# An antibody Fv against a helical face of Csm2

The surface covered by the binder was a helical face of the CRISPR system Cms protein Csm2 from Syntrophobacterales, together with an adjoining loop and the C-terminal tail. It presented hydrophobic side chains bordered by arginines and glutamates.

Target sequence: MSKQSVKGPLDEHVETFKKELRRLDELTADRLVEIARVVGEDLKVRDIKLNQIRRFLDGVRKVEADLSRRDADFSRVRDKIVLLQPKLAYAAGRHSELRKFAEILEAAVRSGAEKEENFWKLLRFIEGVIAYHRFYGGKES

Starting Fv: VH: QVQLVQSGAEVKKPGASVKVSCKASGYRFTHYYFHWVRQAPGQGLEYMGWINVKDGNTNYAQKFQGRVTMTRDTSISTVYMEVRRLRSDDTAVYYCATHMFLTSVWGQGTLVTVSS VL: DIVMTQSPSSLSASVGDRVTITCRASQNIIIQLHWYQHEPGKAPKLLIYAADFLEGGVTSRFSGSGSGTDFTLTISTLQPEDFATYYCLQTNSKPWTFGGGTKVDIK

All structures and effects on binding described here came from computation, not experiment. Binder residues carry the prefix H: (heavy chain) or L: (light chain) and are numbered sequentially along each chain, without an antibody numbering scheme. Unprefixed residues belong to the target. Each variant was built on, and compared with, the best design up to that point, termed the incumbent.

## The heavy-chain loops and their light-chain neighbors

The first variant was H:p.Tyr27Gln/H:p.Phe101Tyr/L:p.Tyr49Asn/L:p.Phe53Trp. In CDR-H3, H:Phe101 had occupied a pocket formed by Leu57, Val60, Arg61, Leu123, Ile126 and Glu127. H:Tyr27 of CDR-H1 had rested on Ser68 and Arg69, L:Phe53 of CDR-L2 on Leu50, Ile130 and Arg134, and the framework residue L:Tyr49 had grazed Arg61. The predicted grip on the target loosened greatly. No reliable complex emerged. Burying a hydroxyl in a largely apolar pocket may have been costly, but no single mutation could be blamed.

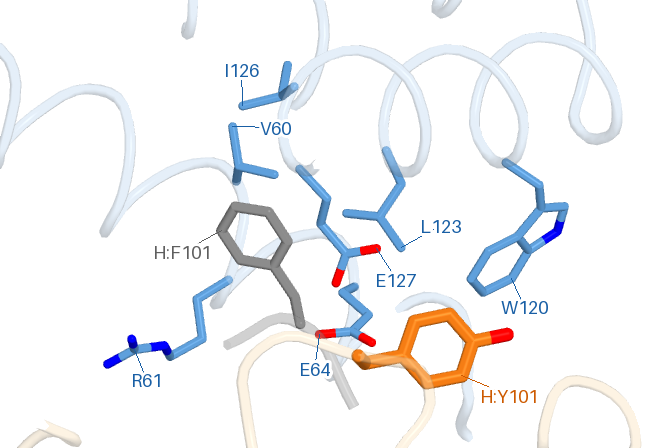
H:p.Phe101Tyr overlaid on the earlier pose near Val60, Leu123 and Ile126, with the old side chain gray, the new one orange and target residues blue. The close-ups each come from a single predicted structure, whose polar contacts are dashed; the description keeps to bonds found in a majority of the models.

In H:p.His31Phe/H:p.Phe101Asn/L:p.Asp52Tyr/L:p.Phe53Val, both phenylalanines were again replaced. H:His31 of CDR-H1 had packed against and hydrogen-bonded to Trp120, while L:Asp52 of CDR-L2 had formed a salt bridge with Arg134. The modelled effect on target engagement was a large reduction. The binder could not be placed with confidence, plausibly because hydrophobic bulk and polar pairings were removed together.

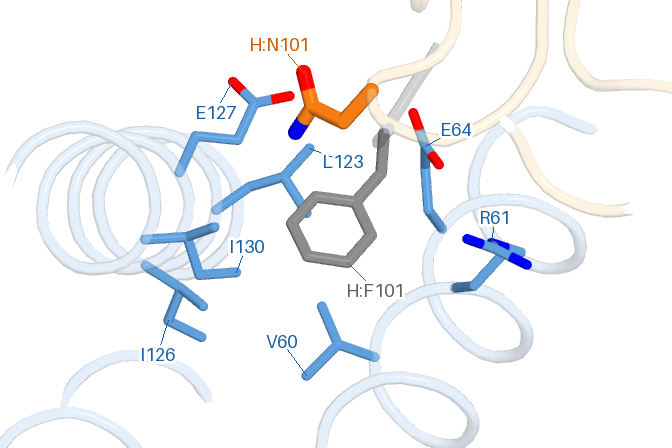
H:p.Phe101Asn superimposed on the earlier pose beside Val60, Leu123, Ile126 and Ile130.

The variant H:p.His31Leu/H:p.Met100Lys/H:p.Phe101Tyr/L:p.Tyr49Glu altered the Trp120 contact, the pocket residue and the framework tyrosine, along with H:Met100 of CDR-H3, which had lain against Glu64. Predicted affinity decreased sharply, and the orientation became uncertain. Lysine might in principle have paired with Glu64, but any such benefit did not rescue the combination.

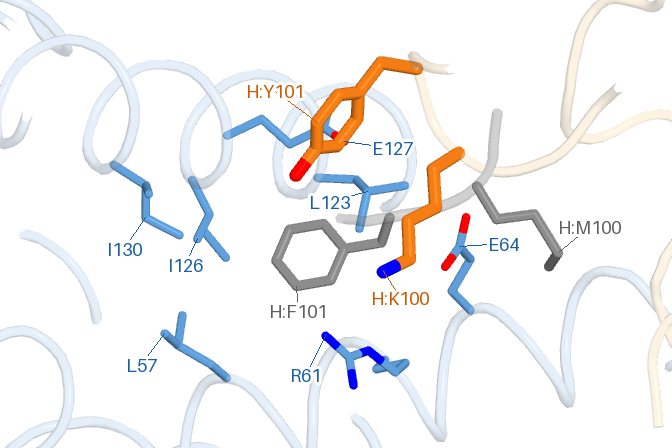
H:p.Phe101Tyr and H:p.Met100Lys laid onto the earlier pose near Leu57, Glu64 and Leu123.

H:p.Arg28Val changed a single CDR-H1 residue. The arginine had formed a salt bridge with Glu116, packed on Arg70 and hydrogen-bonded to the backbone of Leu67, while its own backbone bonded to that of Ser68. With valine in place, the binder was expected to bind more loosely. No dependable pose was obtained. Valine is short, uncharged and without side-chain donors, so the loss probably reflected a need for arginine's reach and polar tip.

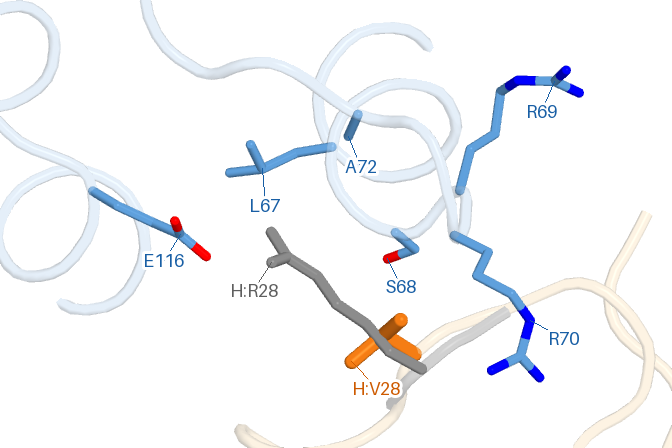
H:p.Arg28Val beside Leu67, Ser68, Arg70 and Glu116.

H:p.Tyr27Arg/H:p.His31Phe/H:p.Tyr32Ile/L:p.Tyr49Phe fell mostly on CDR-H1. It replaced the tyrosine on Ser68 and Arg69, the histidine on Trp120, and H:Tyr32, which had hydrogen-bonded to Glu64 and Ser68 and packed on Glu64 and Trp120. The set was predicted to be strongly unfavorable for binding. Its contacts could not be resolved, although neither phenylalanine nor isoleucine could have reproduced the side-chain hydrogen bonds at H:31 and H:32.

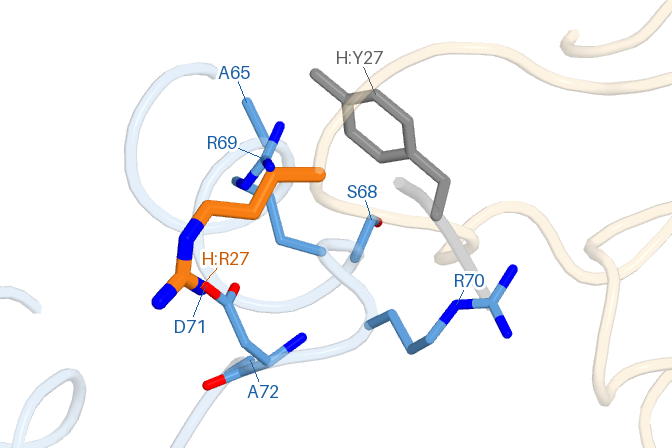
H:p.Tyr27Arg overlaid on the earlier pose near Ser68, Arg69 and Arg70.

H:p.Arg28Gly/H:p.Phe101Leu/L:p.Asp52Glu removed the side chain paired with Glu116, shrank the pocket residue and lengthened the acid facing Arg134. The computed grip slackened severely, leaving no credible arrangement. Loss of the arginine was a likely contributor, given the valine result, so leucine's fit in the pocket could not be judged separately. The starting design remained the incumbent.

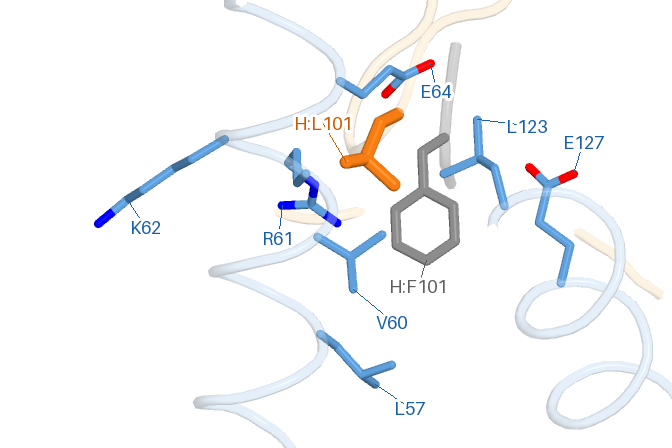
H:p.Phe101Leu placed on the earlier pose among Leu57, Val60, Arg61 and Leu123.

## The light-chain flank and the base of CDR-H3

L:p.Tyr49Trp enlarged the framework residue that had only brushed Arg61. Its predicted effect on target engagement was an improvement, and this variant became the incumbent. The tryptophan packed on Ile130, and the backbone of H:Leu102 gained a hydrogen bond to Arg61. The larger ring presumably reached hydrophobic surface that tyrosine had missed in this pose.

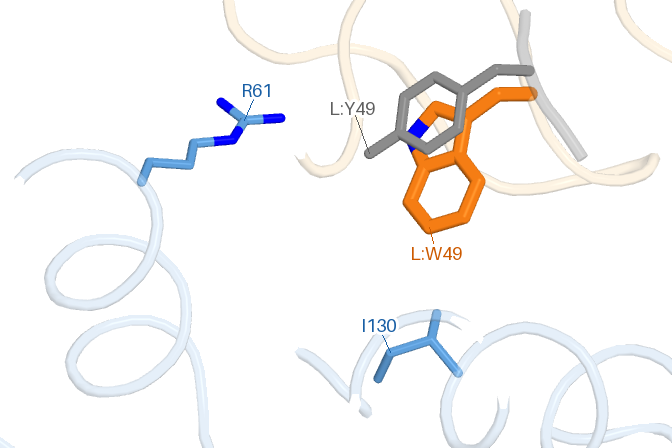
L:p.Tyr49Trp with Arg61 and Ile130.

H:p.Phe29Leu/L:p.Trp49Tyr/L:p.Asp52Ser reversed that mutation, altered a CDR-H1 residue in marginal contact with Ser68, and removed an aspartate now bridged to Arg134 and Lys139. Modelled affinity was roughly maintained, and the incumbent was kept. The restored tyrosine lost Ile130, the serine scarcely reached Arg134, and the backbone bond from H:His31 to Arg124 disappeared. Meanwhile H:Arg28 bonded to the backbone of Arg69, H:Lys54 paired with Glu117, and L:Ser67 met Phe135. These gains may have offset the losses, and the L:Asp52 salt bridges appeared dispensable in this setting.

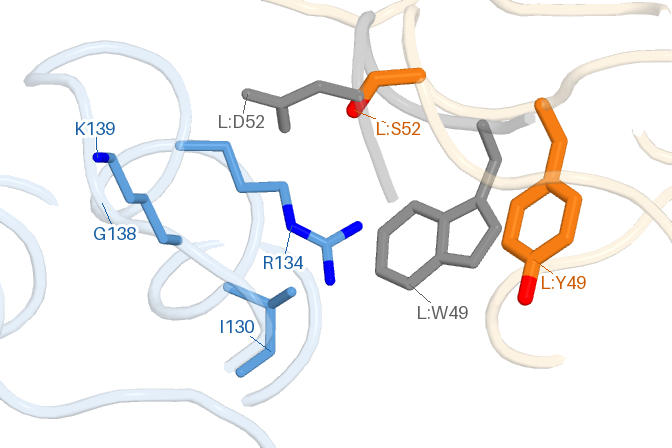
L:p.Asp52Ser and L:p.Trp49Tyr near Ile130, Arg134 and Lys139.

H:p.His99Lys changed a CDR-H3 residue at the fringe of Glu127. With this mutation the binder was predicted to bind much as before, and it was not retained. The lysine made no lasting target contact, and L:Ile31 lost its packing on Ala131. A nearby opposite charge was evidently not enough to produce a salt bridge.

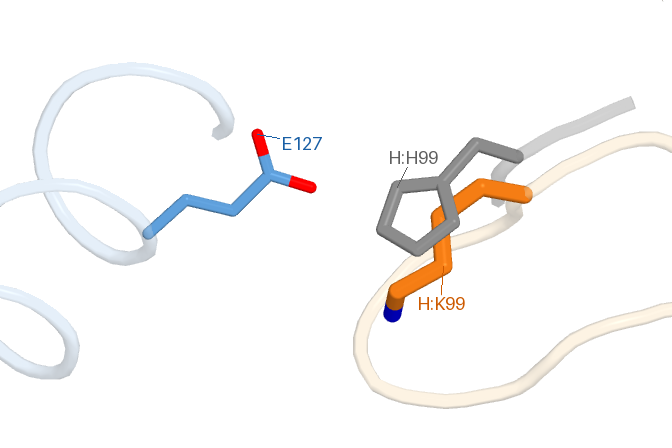
H:p.His99Lys and Glu127.

## The Trp120 contact and the Arg134 region

H:p.His31Tyr replaced the histidine that packed on and hydrogen-bonded to Trp120, and whose backbone bonded to Arg124. It was computed to be highly unfavorable for binding, and no trustworthy complex was found. Because tyrosine is also aromatic and can hydrogen-bond, the site probably depended on the compact size and bonding geometry of imidazole. This agreed with the earlier variants bearing phenylalanine or leucine there.

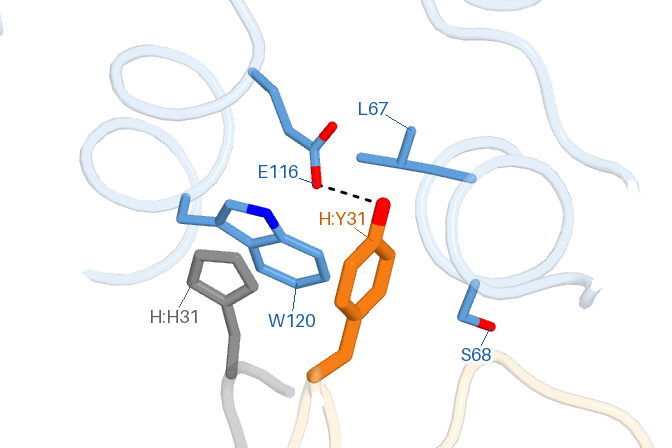
H:p.His31Tyr near Leu67, Ser68, Glu116 and Trp120.

H:p.Tyr27Ile/H:p.His31Asp/L:p.Phe53Tyr exchanged the residues on Ser68 and Arg69 and on Trp120, and added a hydroxyl to the ring lying against Leu50, Ile130, Arg134 and Glu140. The predicted grip weakened greatly, with no well-defined binding mode. Loss of the histidine may have sufficed, leaving the effect of L:Tyr53 unknown.

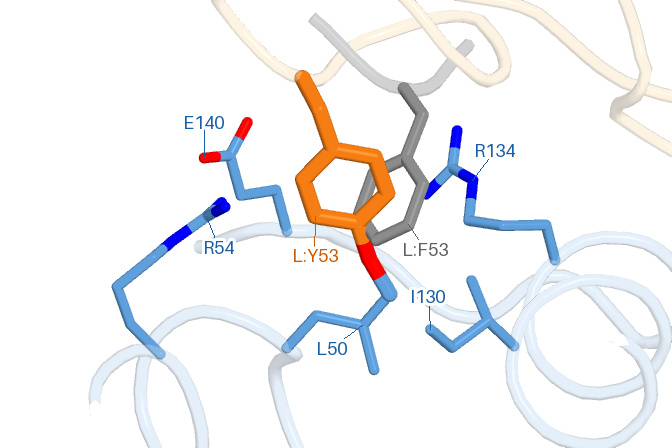
L:p.Phe53Tyr among Leu50, Ile130, Arg134 and Glu140.

H:p.Phe101Val/L:p.Ile30Arg/L:p.Ala50Arg changed the pocket residue, a CDR-L1 isoleucine packed on Phe135, and a CDR-L2 alanine just touching Arg134. Modelled target engagement was greatly reduced, and the placement was unreliable. Valine would probably have underfilled the pocket, while the new arginines could have been repelled by Arg134.

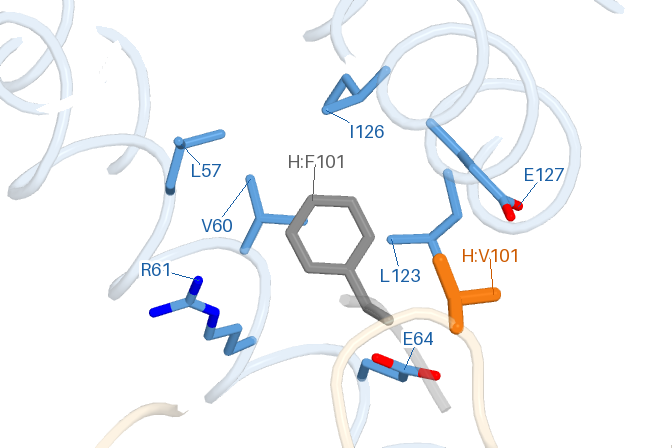
H:p.Phe101Val among Leu57, Val60, Leu123 and Ile126.

L:p.Ala50Gln changed only that alanine at the margin of Arg134. Predicted affinity stayed about level, and the incumbent stood. The glutamine merely skimmed Ala131 and Arg134, and L:Ile31 lost contact with Phe135. The position seemed to have room for a longer neutral side chain without profiting from it.

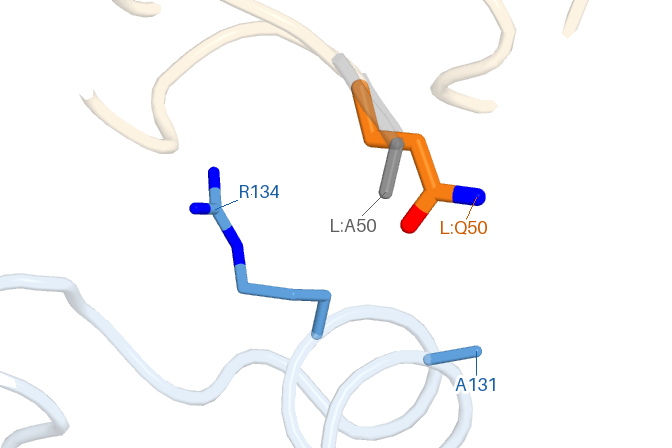
L:p.Ala50Gln beside Ala131 and Arg134.

## CDR-H3 and the periphery of the interface

H:p.Tyr27His/H:p.Phe101Ile/H:p.Leu102Gln/H:p.Thr103Ser combined another change beside Ser68 and Arg69 with a rewritten CDR-H3 tip. Next to the pocket phenylalanine, H:Leu102 had packed on Leu57 and Ile130, and H:Thr103 had grazed Arg61. The resulting binder was expected to bind far more loosely, and its position was unresolved. A smaller, more polar tip would plausibly have covered this hydrophobic patch poorly.

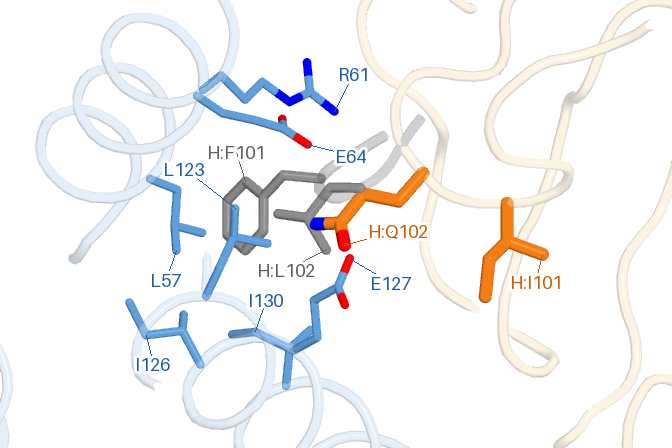
H:p.Phe101Ile and H:p.Leu102Gln overlaid on the earlier pose near Leu57, Leu123 and Ile130.

H:p.Phe29Leu/H:p.Ser104Asp/L:p.Glu55Ala/L:p.Pro95Leu altered CDR-H1, CDR-H3, CDR-L2 and CDR-L3, respectively. H:Phe29 had lightly touched Ser68, and the others had made no persistent target contact. The combination was predicted to be favorable for binding and became the incumbent.

None of the new side chains steadily engaged the target. Elsewhere, H:Arg28 bonded to the backbone of Arg69, the backbone of L:Ala50 bonded to Arg134, and H:Tyr32 traded its hydrogen bond to Ser68 for packing. H:Leu102 lost its bond to Arg61, and L:Ile31 left Ala131. An indirect adjustment of the loops was possible, but the contacts did not identify a responsible mutation.

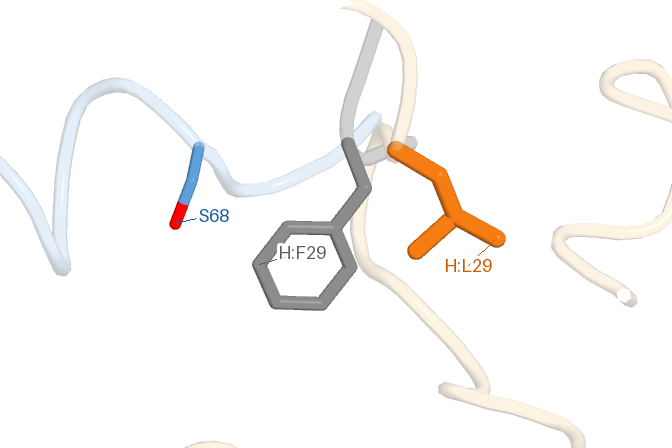
H:p.Phe29Leu and Ser68.

In H:p.Tyr27Phe/H:p.Leu102Trp/L:p.Asp52Gln, the tyrosine on Ser68 and Arg69 lost its hydroxyl. H:Leu102 had by then been packing on Leu57 with a backbone bond to Glu127, and L:Asp52 had lain on Arg134 while paired with Lys139. The modelled grip loosened drastically, and no convincing pose remained. Since an earlier variant had tolerated serine at L:52, crowding by tryptophan beside the pocket was a reasonable but unproven explanation.

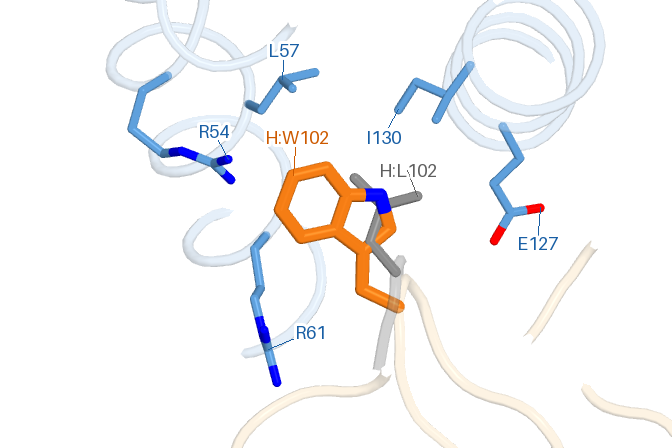
H:p.Leu102Trp near Leu57, Arg61, Glu127 and Ile130.

H:p.Tyr27Asp/H:p.Leu29Phe/L:p.Trp49Tyr put an acid in place of the ring on Ser68 and Arg69 and restored two starting residues. H:Leu29 had held no stable target contact, whereas L:Trp49 had packed on Ile130. Predicted target engagement improved, and all three mutations were carried forward.

Neither H:Asp27 nor H:Phe29 consistently touched the target, and L:Tyr49 only skirted Leu50 and Ile130. H:Arg28 gained packing on Leu67 and Ala72 and a hydrogen bond to the backbone of Ala72. It gave up its bonds to the backbones of Ser68 and Arg69, and H:Gly26 released Arg70. CDR-H1 thus appeared to have reseated against the target loop, although no individual mutation could be credited.

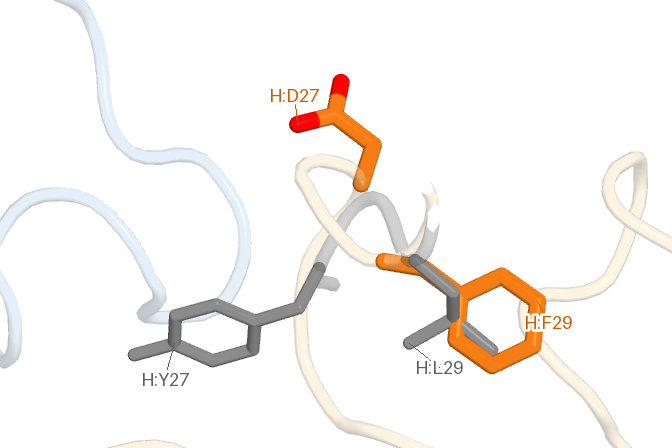
H:p.Tyr27Asp and H:p.Leu29Phe, with the old binder laid onto the new pose and no target residue close enough to be drawn.

## The resulting interface

This last variant was the best overall, with a confidently modelled interface and far better predicted binding than the start. Its net changes were H:p.Tyr27Asp/H:p.Ser104Asp/L:p.Glu55Ala/L:p.Pro95Leu, none of which contacted the target steadily.

Final Fv: VH: QVQLVQSGAEVKKPGASVKVSCKASGDRFTHYYFHWVRQAPGQGLEYMGWINVKDGNTNYAQKFQGRVTMTRDTSISTVYMEVRRLRSDDTAVYYCATHMFLTDVWGQGTLVTVSS VL: DIVMTQSPSSLSASVGDRVTITCRASQNIIIQLHWYQHEPGKAPKLLIYAADFLAGGVTSRFSGSGSGTDFTLTISTLQPEDFATYYCLQTNSKLWTFGGGTKVDIK

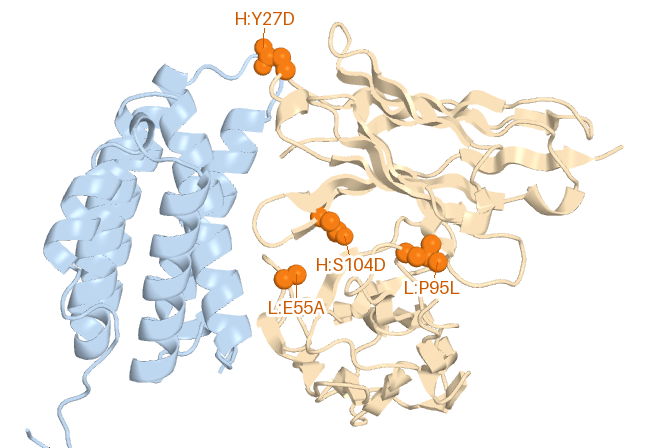
The whole final complex, with the target pale blue, the binder pale orange and side chains that differ from the start shown as orange spheres.

## What the target asked of a binder

The predictions favored a long cationic side chain at H:28, where arginine reached Glu116 and the backbones of Leu67 and Ala72, and a compact histidine at H:31 against Trp120. Single mutations supported both preferences. At the hydrophobic center they favored H:Phe101 among Leu57, Val60, Leu123 and Ile126, flanked by H:Leu102 on Leu57 and Ile130. H:Tyr32 supplied a ring for Trp120 and hydrogen bonds to Glu64 and Ser68, while L:Phe53 covered Leu50, Ile130, Arg134 and the tail. Every variant replacing one of these four fared much worse, though always alongside other mutations.

The margins were more permissive. L:49 accepted tyrosine or tryptophan, L:50 glutamine, L:52 serine and H:99 lysine, and H:27 did not need its ring. The predictions argued against shortening H:Arg28 or enlarging H:His31 and, less directly, against shrinking the central hydrophobic residues, making them polar, or adding positive charge near Arg134. They favored keeping those anchors intact while varying the residues around them.